# Heavy- and light-chain changes in an antibody Fv against a bacterial Rieske domain-containing protein

Target, Rieske domain-containing protein: MAEWKIIADECDLIEGNPVEVIINNKIILLIKTHSLVLGFEGLCPHQKARLVLGTFDGEWLHCPQHQAKFRLSDGLCGPGWVLPSLKKYQTKVDNGKVLILFDN

Starting antibody Fv, heavy and light chains: VH: QVQLPESGPRLVKPSETLSLTCSVSGESITNDDQYWTWIRQHPGKGLEWIGNIHYTGSTNYSPSLKTRLTISIDTSKNQFYLRLNSATAADTAVYYCARLQFIESDSFVGGFGLDVWGQGTTVTVSS VL: DIVMTQSPLSLPVTPGEPASISCRSSQSLNPNVRIIWLDWYLQKPGQSPQLLIYLLSDRFSGVPDRFSGSGSGTYFTLKISRVEAEDVGVYYCMQQSQLPFTFGQGTKVEIK

Predicted starting complex, target first:
């Protein structure tokens, strides 16, 4: 059953500066952009690269090991690669806490 | 309680392959939040990161070694391996295996650190 | 590759006094000063390295509070507020901001 879980304090998130958090043994990438907090699986589906070590150009998250990129709006892999979409989680901010909807 | 003993030949001839094993005890190596790492230390010098491997087989290599380097993993034996081809005297060093582990902080946001190290094994490349 | 440069390379200390080790990166490790992927390790004589500090300033479990890390941009500092005899060894900074991960060349701390 999916449930909302607190995973970070909002004050730890700075615009354009991704962080890693862990929940149920899964690494989650959190990124704040345009005053929204976005959450994704933190390891690239291709080679399990830590996406926090990649670059972010405002719309796309670039994998640090290769040229693959993932769109922040929906996790879709960009052109030139045949990779699964990056899993995107529902997130919200409540009372200064970041919550993620997590389906164990 | 987690231990990472390194093993393998202590003397390697030039042009031959340097091969080491890290045996992980006290936990399974099949965790997403861990990268299994090789690091070396040349005589009288500092530490050099060689590369790491995720339990899925995915690797990252130091660019300076990449053309000679293979890191591999056998989850059924709970071991990971270093293979460095075409050894030269410059490869003489103490070799460490280490665990890059996600570590939580008081603020939920965490980070990775090399929190467990093996004892190190000296490899000499010499005629 | 990001080059990490430590200063001083040798640091004679008197027990009970403070000590400070600096580490400089060849480029900014993170333009955001809050989250910086920089670690500190200590290699005591005859031992393997051990983790002291991760994420710039977080002490690893069991590390005494006399150790503190700080910094921003390209300049980072490990401070020991009151050096003890067991603090001797070689201290290394390491960046994890970008592959390949790189260590500083080390700072040897020894009793005067």
């Amino acid at each position: 059953m999916a449930e909302w879980k607190i995973i970070a304090d909002e004050c730890d998130l700075i615009e354009g500066n991704p962080v890693e958090v862990i929940i149920n043994n899964k690494i989650i990438l959190l990124i704040k952009t345009h005053s929204l907090v976005l959450g994704f699986e933190g390891l690239c589906p291709h080679q399990k690269a830590r996406l926090v070590l990649g670059t972010f150009d405002g719309e796309w998250l670039h994998c640090p090991q290769h040229q693959a990129k993932f769109r922040l709006s929906d996790g879709l892999c960009g052109p030139g690669w045949v990779l699964p979409s990056l899993k995107k989680y529902q997130t919200k901010v409540d009372n200064g806490k970041v919550l993620i909807l997590f389906d164990n | 309680q987690v231990q990472l003993p390194e093993s393998g030949p202590r003397l390697v001839k030039p042009s031959e392959t340097l091969s080491l094993t890290c045996s992980v005890s006290g936990e399974s190596i099949t965790n997403d939040d861990q990268y299994w790492t090789w690091i070396r230390q040349h005589p009288g010098k500092g530490l050099e990161w060689i590369g790491n491997i995720h339990y899925t087989g995915s690797t990252n290599y130091s660019p300076s070694l990449k053309t000679r380097l293979t890191i591999s993993i056998d989850t059924s034996k709970n071991q990971f391996y270093l293979r460095l081809n075409s050894a030269t005297a410059a490869d003489t060093a103490v070799y460490y295996c280490a665990r890059l582990q996600f570590i939580e902080s008081d603020s939920f946001v965490g980070g990775f650190g090399l929190d467990v190290w093996g004892q190190g094994t000296t490899v000499t490349v010499s005629s | 590759d990001i080059v990490m440069t430590q200063s001083p390379l040798s640091l004679p200390v008197t027990p009970g006094e403070p000590a400070s080790i600096s580490c400089r990166s060849s480029q900014s490790l993170n333009p955001n000063v809050r989250i910086i992927w920089l670690d500190w390790y200590l290699q005591k004589p005859g031992q393997s390295p051990q983790l002291l500090i991760y994420l710039l300033s977080d002490r690893f479990s069991g590390v005494p509070d006399r150790f503190s890390g700080s910094g921003s941009g390209t300049y980072f500092t490990l401070k020991i507020s009151r050096v003890e005899a067991e603090d001797v060894g070689v201290y290394y900074c390491m960046q994890q901001s970008q592959l390949p991960f790189t260590f500083g060349q080390g700072t040897k701390v020894e009793i005067k």

Residues are numbered sequentially along each chain. The site combines an aliphatic strand surface (target Ile6, Ile7, Val19, Val21, Ile22, Ile27) with charged residues (Asp12, Glu20, Lys26, Lys48, Arg50) and a loop around Gln47. In the starting model, heavy-chain CDR-H3 covers the strands, CDR-H1 and CDR-H2 reach Lys48 and Gln47, and the light chain borders Asp12, Asn17 and Leu53. Both the structures and the changes in binding described here are computed predictions, not experimental observations. Each mutant is built on the running best and compared with it.

## 1. Heavy-chain F108G/V109N/F112Y

All three changes fall in CDR-H3. Phe108 packs against target Ile6, Ile7 and Ala8, Val109 against Val19, and Phe112 against Glu20 and Arg50. The calculation strongly disfavors the mutant, and the starting design remains the running best. No reliable placement of the new side chains emerges. Losing hydrophobic surface at 108 and 109 probably hurts, though the three effects cannot be separated.

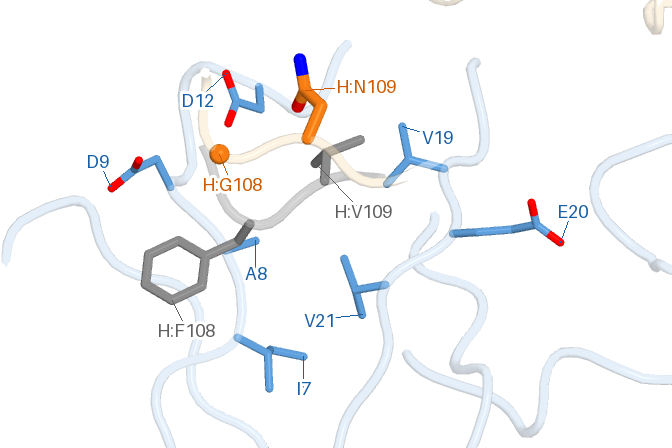
Heavy-chain F108G and V109N laid onto the earlier design's pose, near target Ile7, Ala8, Asp9, Asp12, Val19, Glu20 and Val21; old side chains are gray, new ones orange and target residues blue. Dashes in these pictures mark polar contacts in a single prediction; the text follows the consensus of the predictions, so the two can differ.

## 2. Heavy-chain S58N/T59A/F112N

In CDR-H2, the Ser58 side chain hydrogen-bonds to the backbone of target Gln47, while Thr59 uses its own backbone to hydrogen-bond to Gln65. Phe112 again covers Glu20 and Arg50. Predicted affinity is far lower for this mutant, so the running best is unchanged. The modelled complex is too uncertain to show what replaces these contacts. One plausible cost is the exchange of an aromatic ring for small, polar asparagine at 112, but the CDR-H2 changes may contribute.

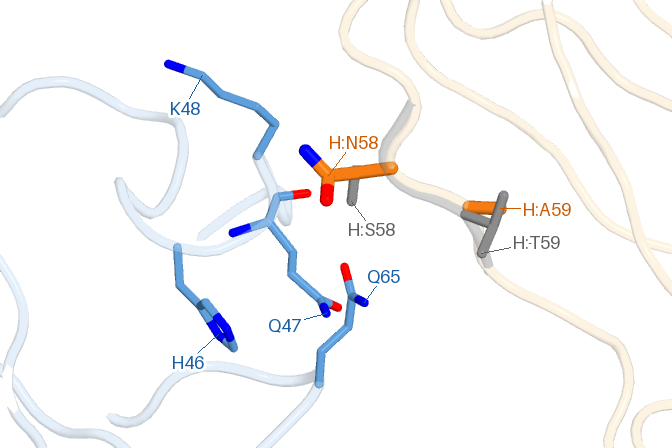
Heavy-chain S58N and T59A laid onto the earlier design's pose, near target His46, Gln47, Lys48 and Gln65.

## 3. Heavy-chain Y35K/V109R

Tyr35, in CDR-H1, packs on target Arg50, and its side chain hydrogen-bonds to the backbone of Lys48. Val109 sits against Val19. Replacing both with basic residues is strongly disfavored by the calculation, and the running best stands. The new contacts cannot be read with confidence. A lysine at 35 would bring positive charge towards Lys48 and Arg50, a likely source of repulsion, although V109R could also be responsible.

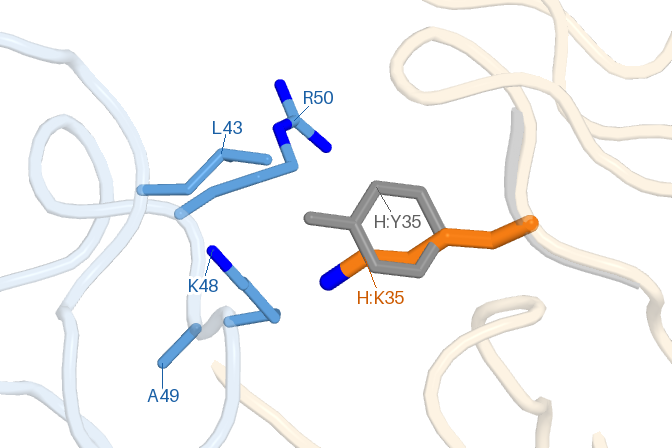
Heavy-chain Y35K laid onto the earlier design's pose, near target Leu43, Lys48, Ala49 and Arg50.

## 4. Heavy-chain Y35T/F102R/F112Y

Here Tyr35 changes together with two CDR-H3 aromatics: Phe102, which packs on target Glu20, Val21, Ile22 and Ile27, and Phe112, on Glu20 and Arg50. Again the predicted affinity is far lower, and the running best does not move. The model gives no dependable view of the altered interface. Charged arginine probably suits the aliphatic patch under residue 102 poorly, but the result belongs to the whole set.

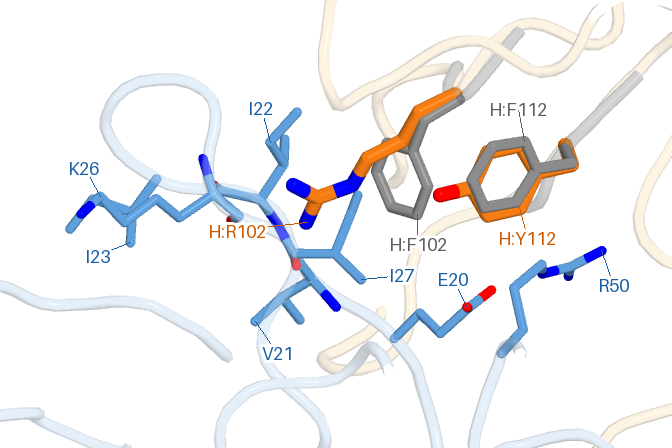
Heavy-chain F102R and F112Y laid onto the earlier design's pose, near target Glu20, Val21, Ile22, Ile23, Lys26, Ile27 and Arg50.

## 5. Light-chain S97R

Ser97, in CDR-L3, makes only marginal contact with target Leu53. This single change is favored by the calculation, and Arg97 enters the running best. Its side chain now hydrogen-bonds to the backbone of Leu53. Elsewhere, heavy-chain Asp32 forms a salt bridge with target Lys26, and Phe112 adds packing on Ile27. The longer, polar arginine probably helps by reaching a backbone group that serine does not engage.

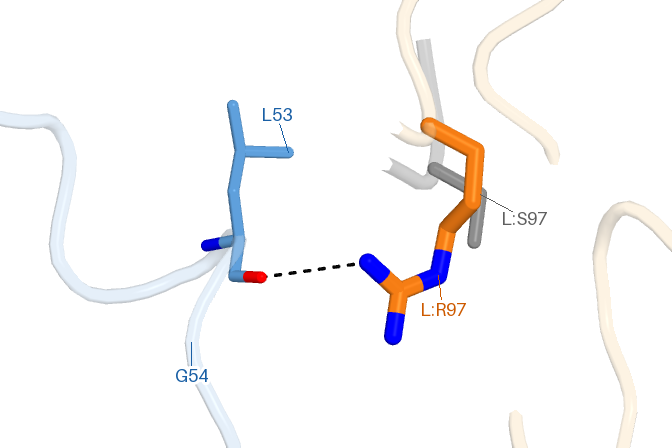
Light-chain S97R near target Leu53 and Gly54.

## 6. Heavy-chain F112Y with light-chain L99G

Phe112 now packs on target Glu20, Ile27 and Arg50; light-chain Leu99 packs on Gln65. The calculation strongly disfavors the pair, leaving the Arg97 design as the running best. With no trustworthy pose, the new contacts stay unknown. Glycine removes the whole leucine side chain, which may cost packing on Gln65, while tyrosine adds a polar hydroxyl at 112. Their shares cannot be told apart.

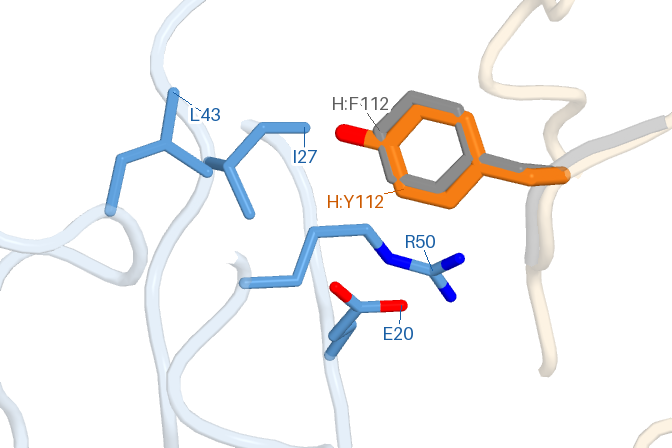
Heavy-chain F112Y laid onto the earlier design's pose, near target Glu20, Ile27, Leu43 and Arg50.

## 7. Heavy-chain F108G with light-chain V33S

Phe108 packs on target Ile6, Ile7, Ala8 and Asp9, whereas light-chain Val33 has no lasting contact with the target. Predicted affinity falls far below that of the running best, which is kept. Gly108 only grazes Ile7 and Val21. The light chain also loses two hydrogen bonds, from Gln96 to Arg50 and from Arg97 to the Leu53 backbone, while heavy-chain Asp32 gains packing on Leu43. The missing aromatic side chain is the likelier cause, though V33S is not tested separately.

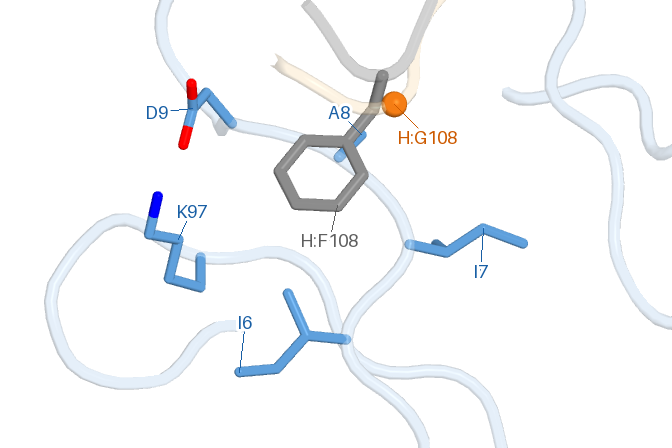
Heavy-chain F108G near target Ile6, Ile7, Ala8, Asp9 and Lys97.

## 8. Heavy-chain D32E with light-chain I35F

Asp32, in CDR-H1, forms a salt bridge with target Lys26; light-chain Ile35, in CDR-L1, packs on Val19. Together the changes are favored, and both join the running best. Glu32 pairs with Lys48 instead and packs on Leu43, while Phe35 keeps Val19 and adds Asp12. Glutamate retains the negative charge and phenylalanine offers more surface, which may explain the gain, but neither change can claim it alone.

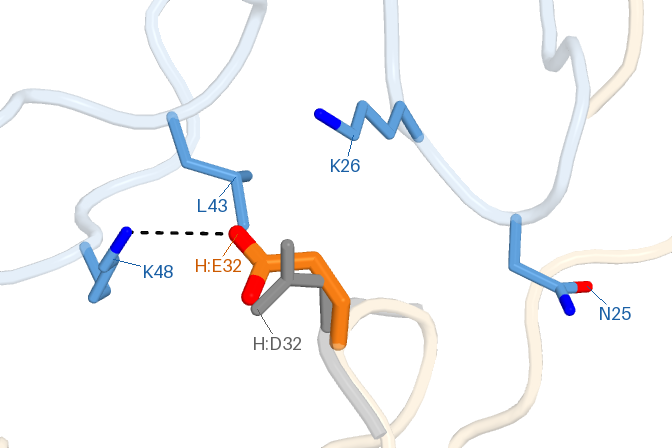
Heavy-chain D32E near target Asn25, Lys26, Leu43 and Lys48.

## 9. Heavy-chain F108L with light-chain F35Y/Q96W

Three contacts are altered: Phe108 on target Ile6, Ile7, Ala8 and Asp9; the new Phe35 on Asp12 and Val19; and the hydrogen bond from Gln96 to Arg50. This mutant is strongly disfavored by the calculation, so the running best is retained. Its interface is not modelled reliably. Leucine is smaller than phenylalanine and lacks the ring, so it may cover the strand less well, but either light-chain change could also do harm.

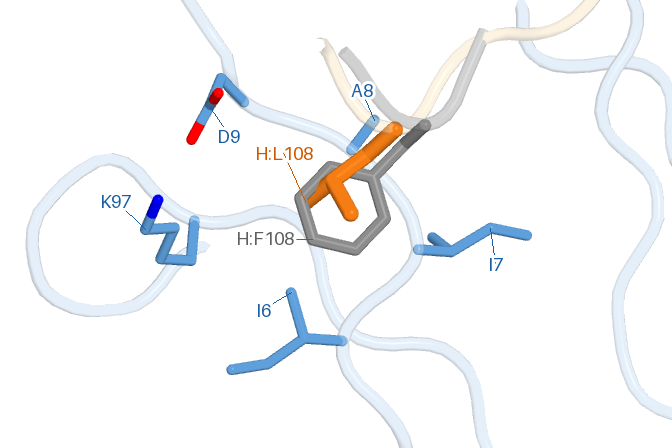
Heavy-chain F108L near target Ile6, Ile7, Ala8, Asp9 and Lys97.

## 10. Heavy-chain F112W

Tested alone, this change enlarges the aromatic residue that packs on target Glu20, Ile27 and Arg50. Predicted affinity is far lower, and Phe112 stays in the running best. Trp112 keeps Ile27 and Arg50 and hydrogen-bonds to Glu20. Yet the neighboring Gly110 loses its backbone-to-backbone hydrogen bond with Glu20, and Asp33 loses its packing on Ile22. The larger side chain probably disturbs the surrounding loop, at a cost its new hydrogen bond does not repay.

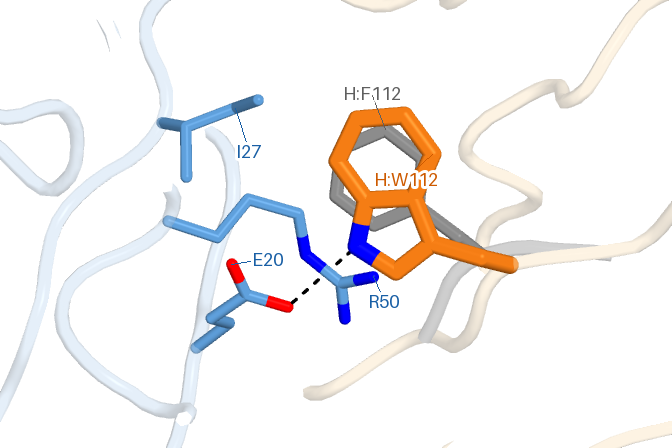
Heavy-chain F112W near target Glu20, Ile27 and Arg50.

## 11. Heavy-chain Y35F

This change removes only the hydroxyl of Tyr35, whose side chain hydrogen-bonds to the backbone of target Lys48 and packs on Arg50. The calculation neither favors nor disfavors it: predicted affinity is about level, and the running best keeps tyrosine. Phe35 still packs on Arg50 but lacks the hydrogen bond. That bond therefore seems to contribute little overall, with the aromatic ring perhaps mattering more.

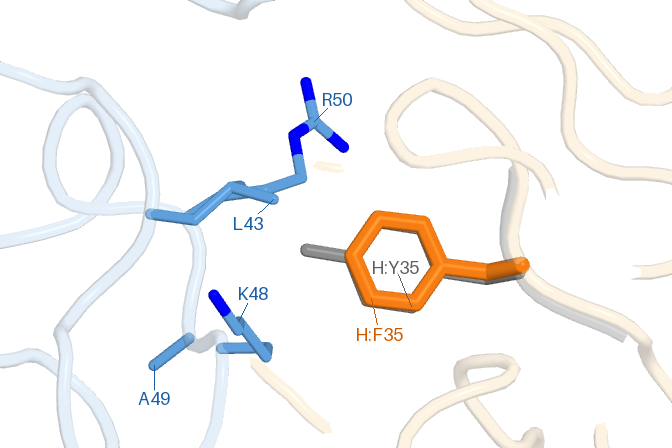
Heavy-chain Y35F near target Leu43, Lys48, Ala49 and Arg50.

## 12. Heavy-chain E32D/N60H with light-chain W37Y

Glu32 packs on target Leu43 and pairs with Lys48. Asn60, in CDR-H2, lies at the edge of contact with Gln65, and light-chain Trp37 packs on Val52 and Leu53. The combination is favored, and all three changes enter the running best, returning position 32 to aspartate. Asp32 pairs with Lys26 again. The His60 side chain hydrogen-bonds to the backbone of Gln47 and packs on Gln65, while Tyr37 keeps both of its predecessor's contacts. The new histidine contacts may help, but the gain is shared among three changes.

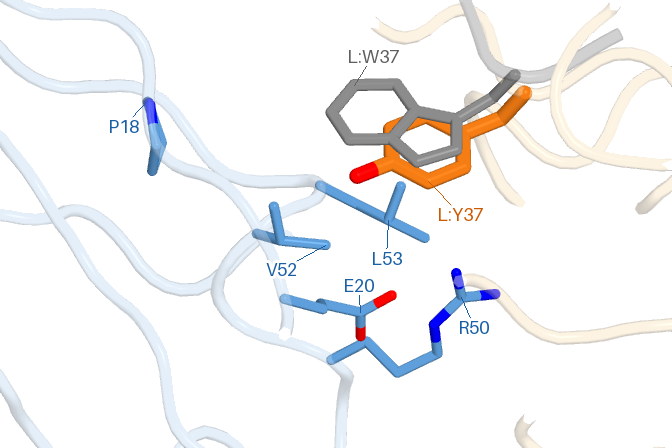
Light-chain W37Y near target Pro18, Glu20, Arg50, Val52 and Leu53.

## 13. Heavy-chain G110L

Gly110 lies in CDR-H3, where its backbone hydrogen-bonds to the backbone of target Glu20. On its own, the change to leucine is strongly disfavored by the calculation, and glycine remains in the running best. No confident arrangement of Leu110 is available. A bulky side chain probably does not fit where the loop runs so close to the target.

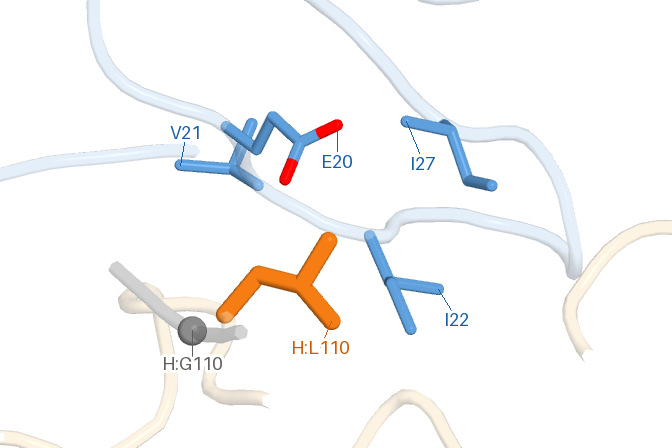
Heavy-chain G110L near target Glu20, Val21, Ile22 and Ile27.

## 14. Heavy-chain D32N/G110Y

Asp32 holds its salt bridge with target Lys26, and Gly110 its backbone pairing with Glu20. Changing both gives a far lower predicted affinity; the running best is unaltered. The model cannot settle the new contacts. Tyrosine adds bulk at 110, as leucine did, and that may be enough to explain the loss. Asparagine also gives up the charge that pairs with Lys26, but its own effect is not isolated.

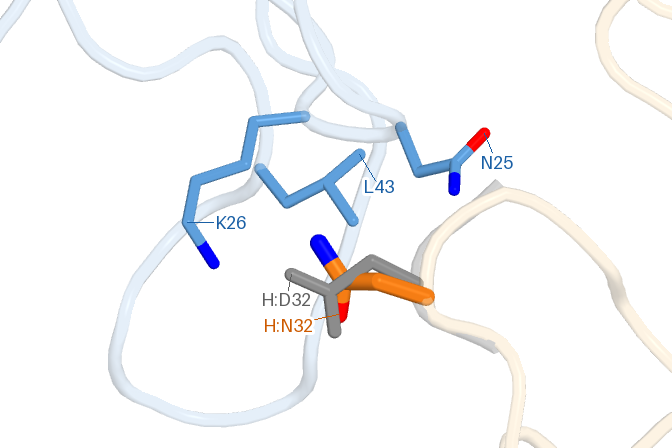
Heavy-chain D32N laid onto the earlier design's pose, near target Asn25, Lys26 and Leu43.

## 15. Heavy-chain F108Y/F112H with light-chain R97F

Phe108 packs on target Ile6, Ile7, Ala8 and Asp9, Phe112 on Glu20, Ile27 and Arg50, and the Arg97 side chain hydrogen-bonds to the Leu53 backbone. The mutant is strongly disfavored, and the running best stays in place. Tyr108 retains only Ile7 and Ala8; His112 contacts Arg50 alone, through packing and a hydrogen bond; Phe97 scarcely meets Leu53. The His60 hydrogen bond to Gln47 is lost too. Reduced hydrophobic contact in CDR-H3 is a likely factor, though the changes are not separated.

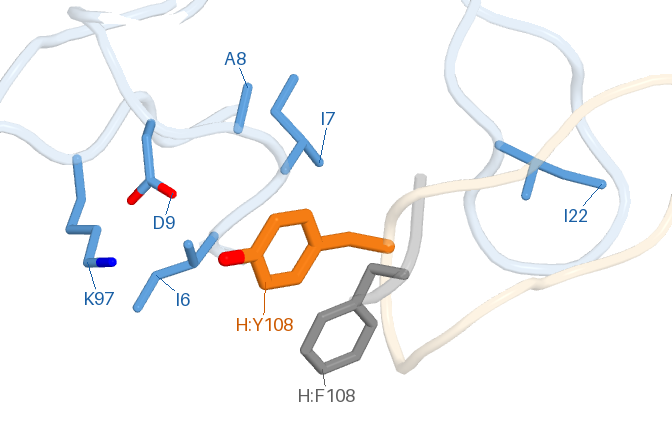
Heavy-chain F108Y, with the old binder laid onto the new pose, near target Ile6, Ile7, Ala8, Asp9, Ile22 and Lys97.

## The final design

The overall best is the mutant of section 12. It differs from the start by heavy-chain N60H and light-chain I35F, W37Y and S97R, and its predicted affinity is much higher than that of the starting design.

Final antibody Fv, heavy and light chains: VH: QVQLPESGPRLVKPSETLSLTCSVSGESITNDDQYWTWIRQHPGKGLEWIGNIHYTGSTHYSPSLKTRLTISIDTSKNQFYLRLNSATAADTAVYYCARLQFIESDSFVGGFGLDVWGQGTTVTVSS VL: DIVMTQSPLSLPVTPGEPASISCRSSQSLNPNVRFIYLDWYLQKPGQSPQLLIYLLSDRFSGVPDRFSGSGSGTYFTLKISRVEAEDVGVYYCMQQRQLPFTFGQGTKVEIK

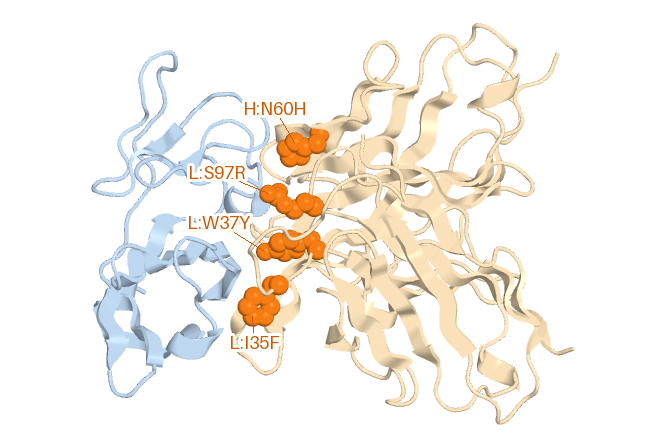
The whole final complex, with the target pale blue, the binder pale orange, and the side chains that differ from the start shown as orange spheres.

## What this target wants from a binder

The predictions favor a hydrophobic, closely fitted CDR-H3 over the target's strands. Phe108 on Ile6, Ile7 and Ala8 is best kept: glycine, leucine and tyrosine all appear in strongly disfavored mutants, though always with other changes. At 112, phenylalanine is preferred; tryptophan fails alone, while tyrosine, asparagine and histidine fail only in company. Position 110 should stay glycine, since leucine alone is strongly disfavored. Phe102 and Val109 also suit aliphatic surroundings, and the polar or charged replacements tried there appear only in losing combinations.

Around the rim, polarity and charge have a place. Heavy-chain position 32 suits an acid facing Lys26 or Lys48, and position 35 an aromatic residue, with or without the hydroxyl. Light-chain Arg97, reaching the Leu53 backbone, has the clearest support because it was favored alone. His60 near Gln47, and light-chain Phe35 and Tyr37 against Val19 and Leu53, are promising, but their gains came in combinations. What the predictions advise against is bulk at 110, a larger ring at 112 and, more tentatively, basic residues facing Lys48 and Arg50.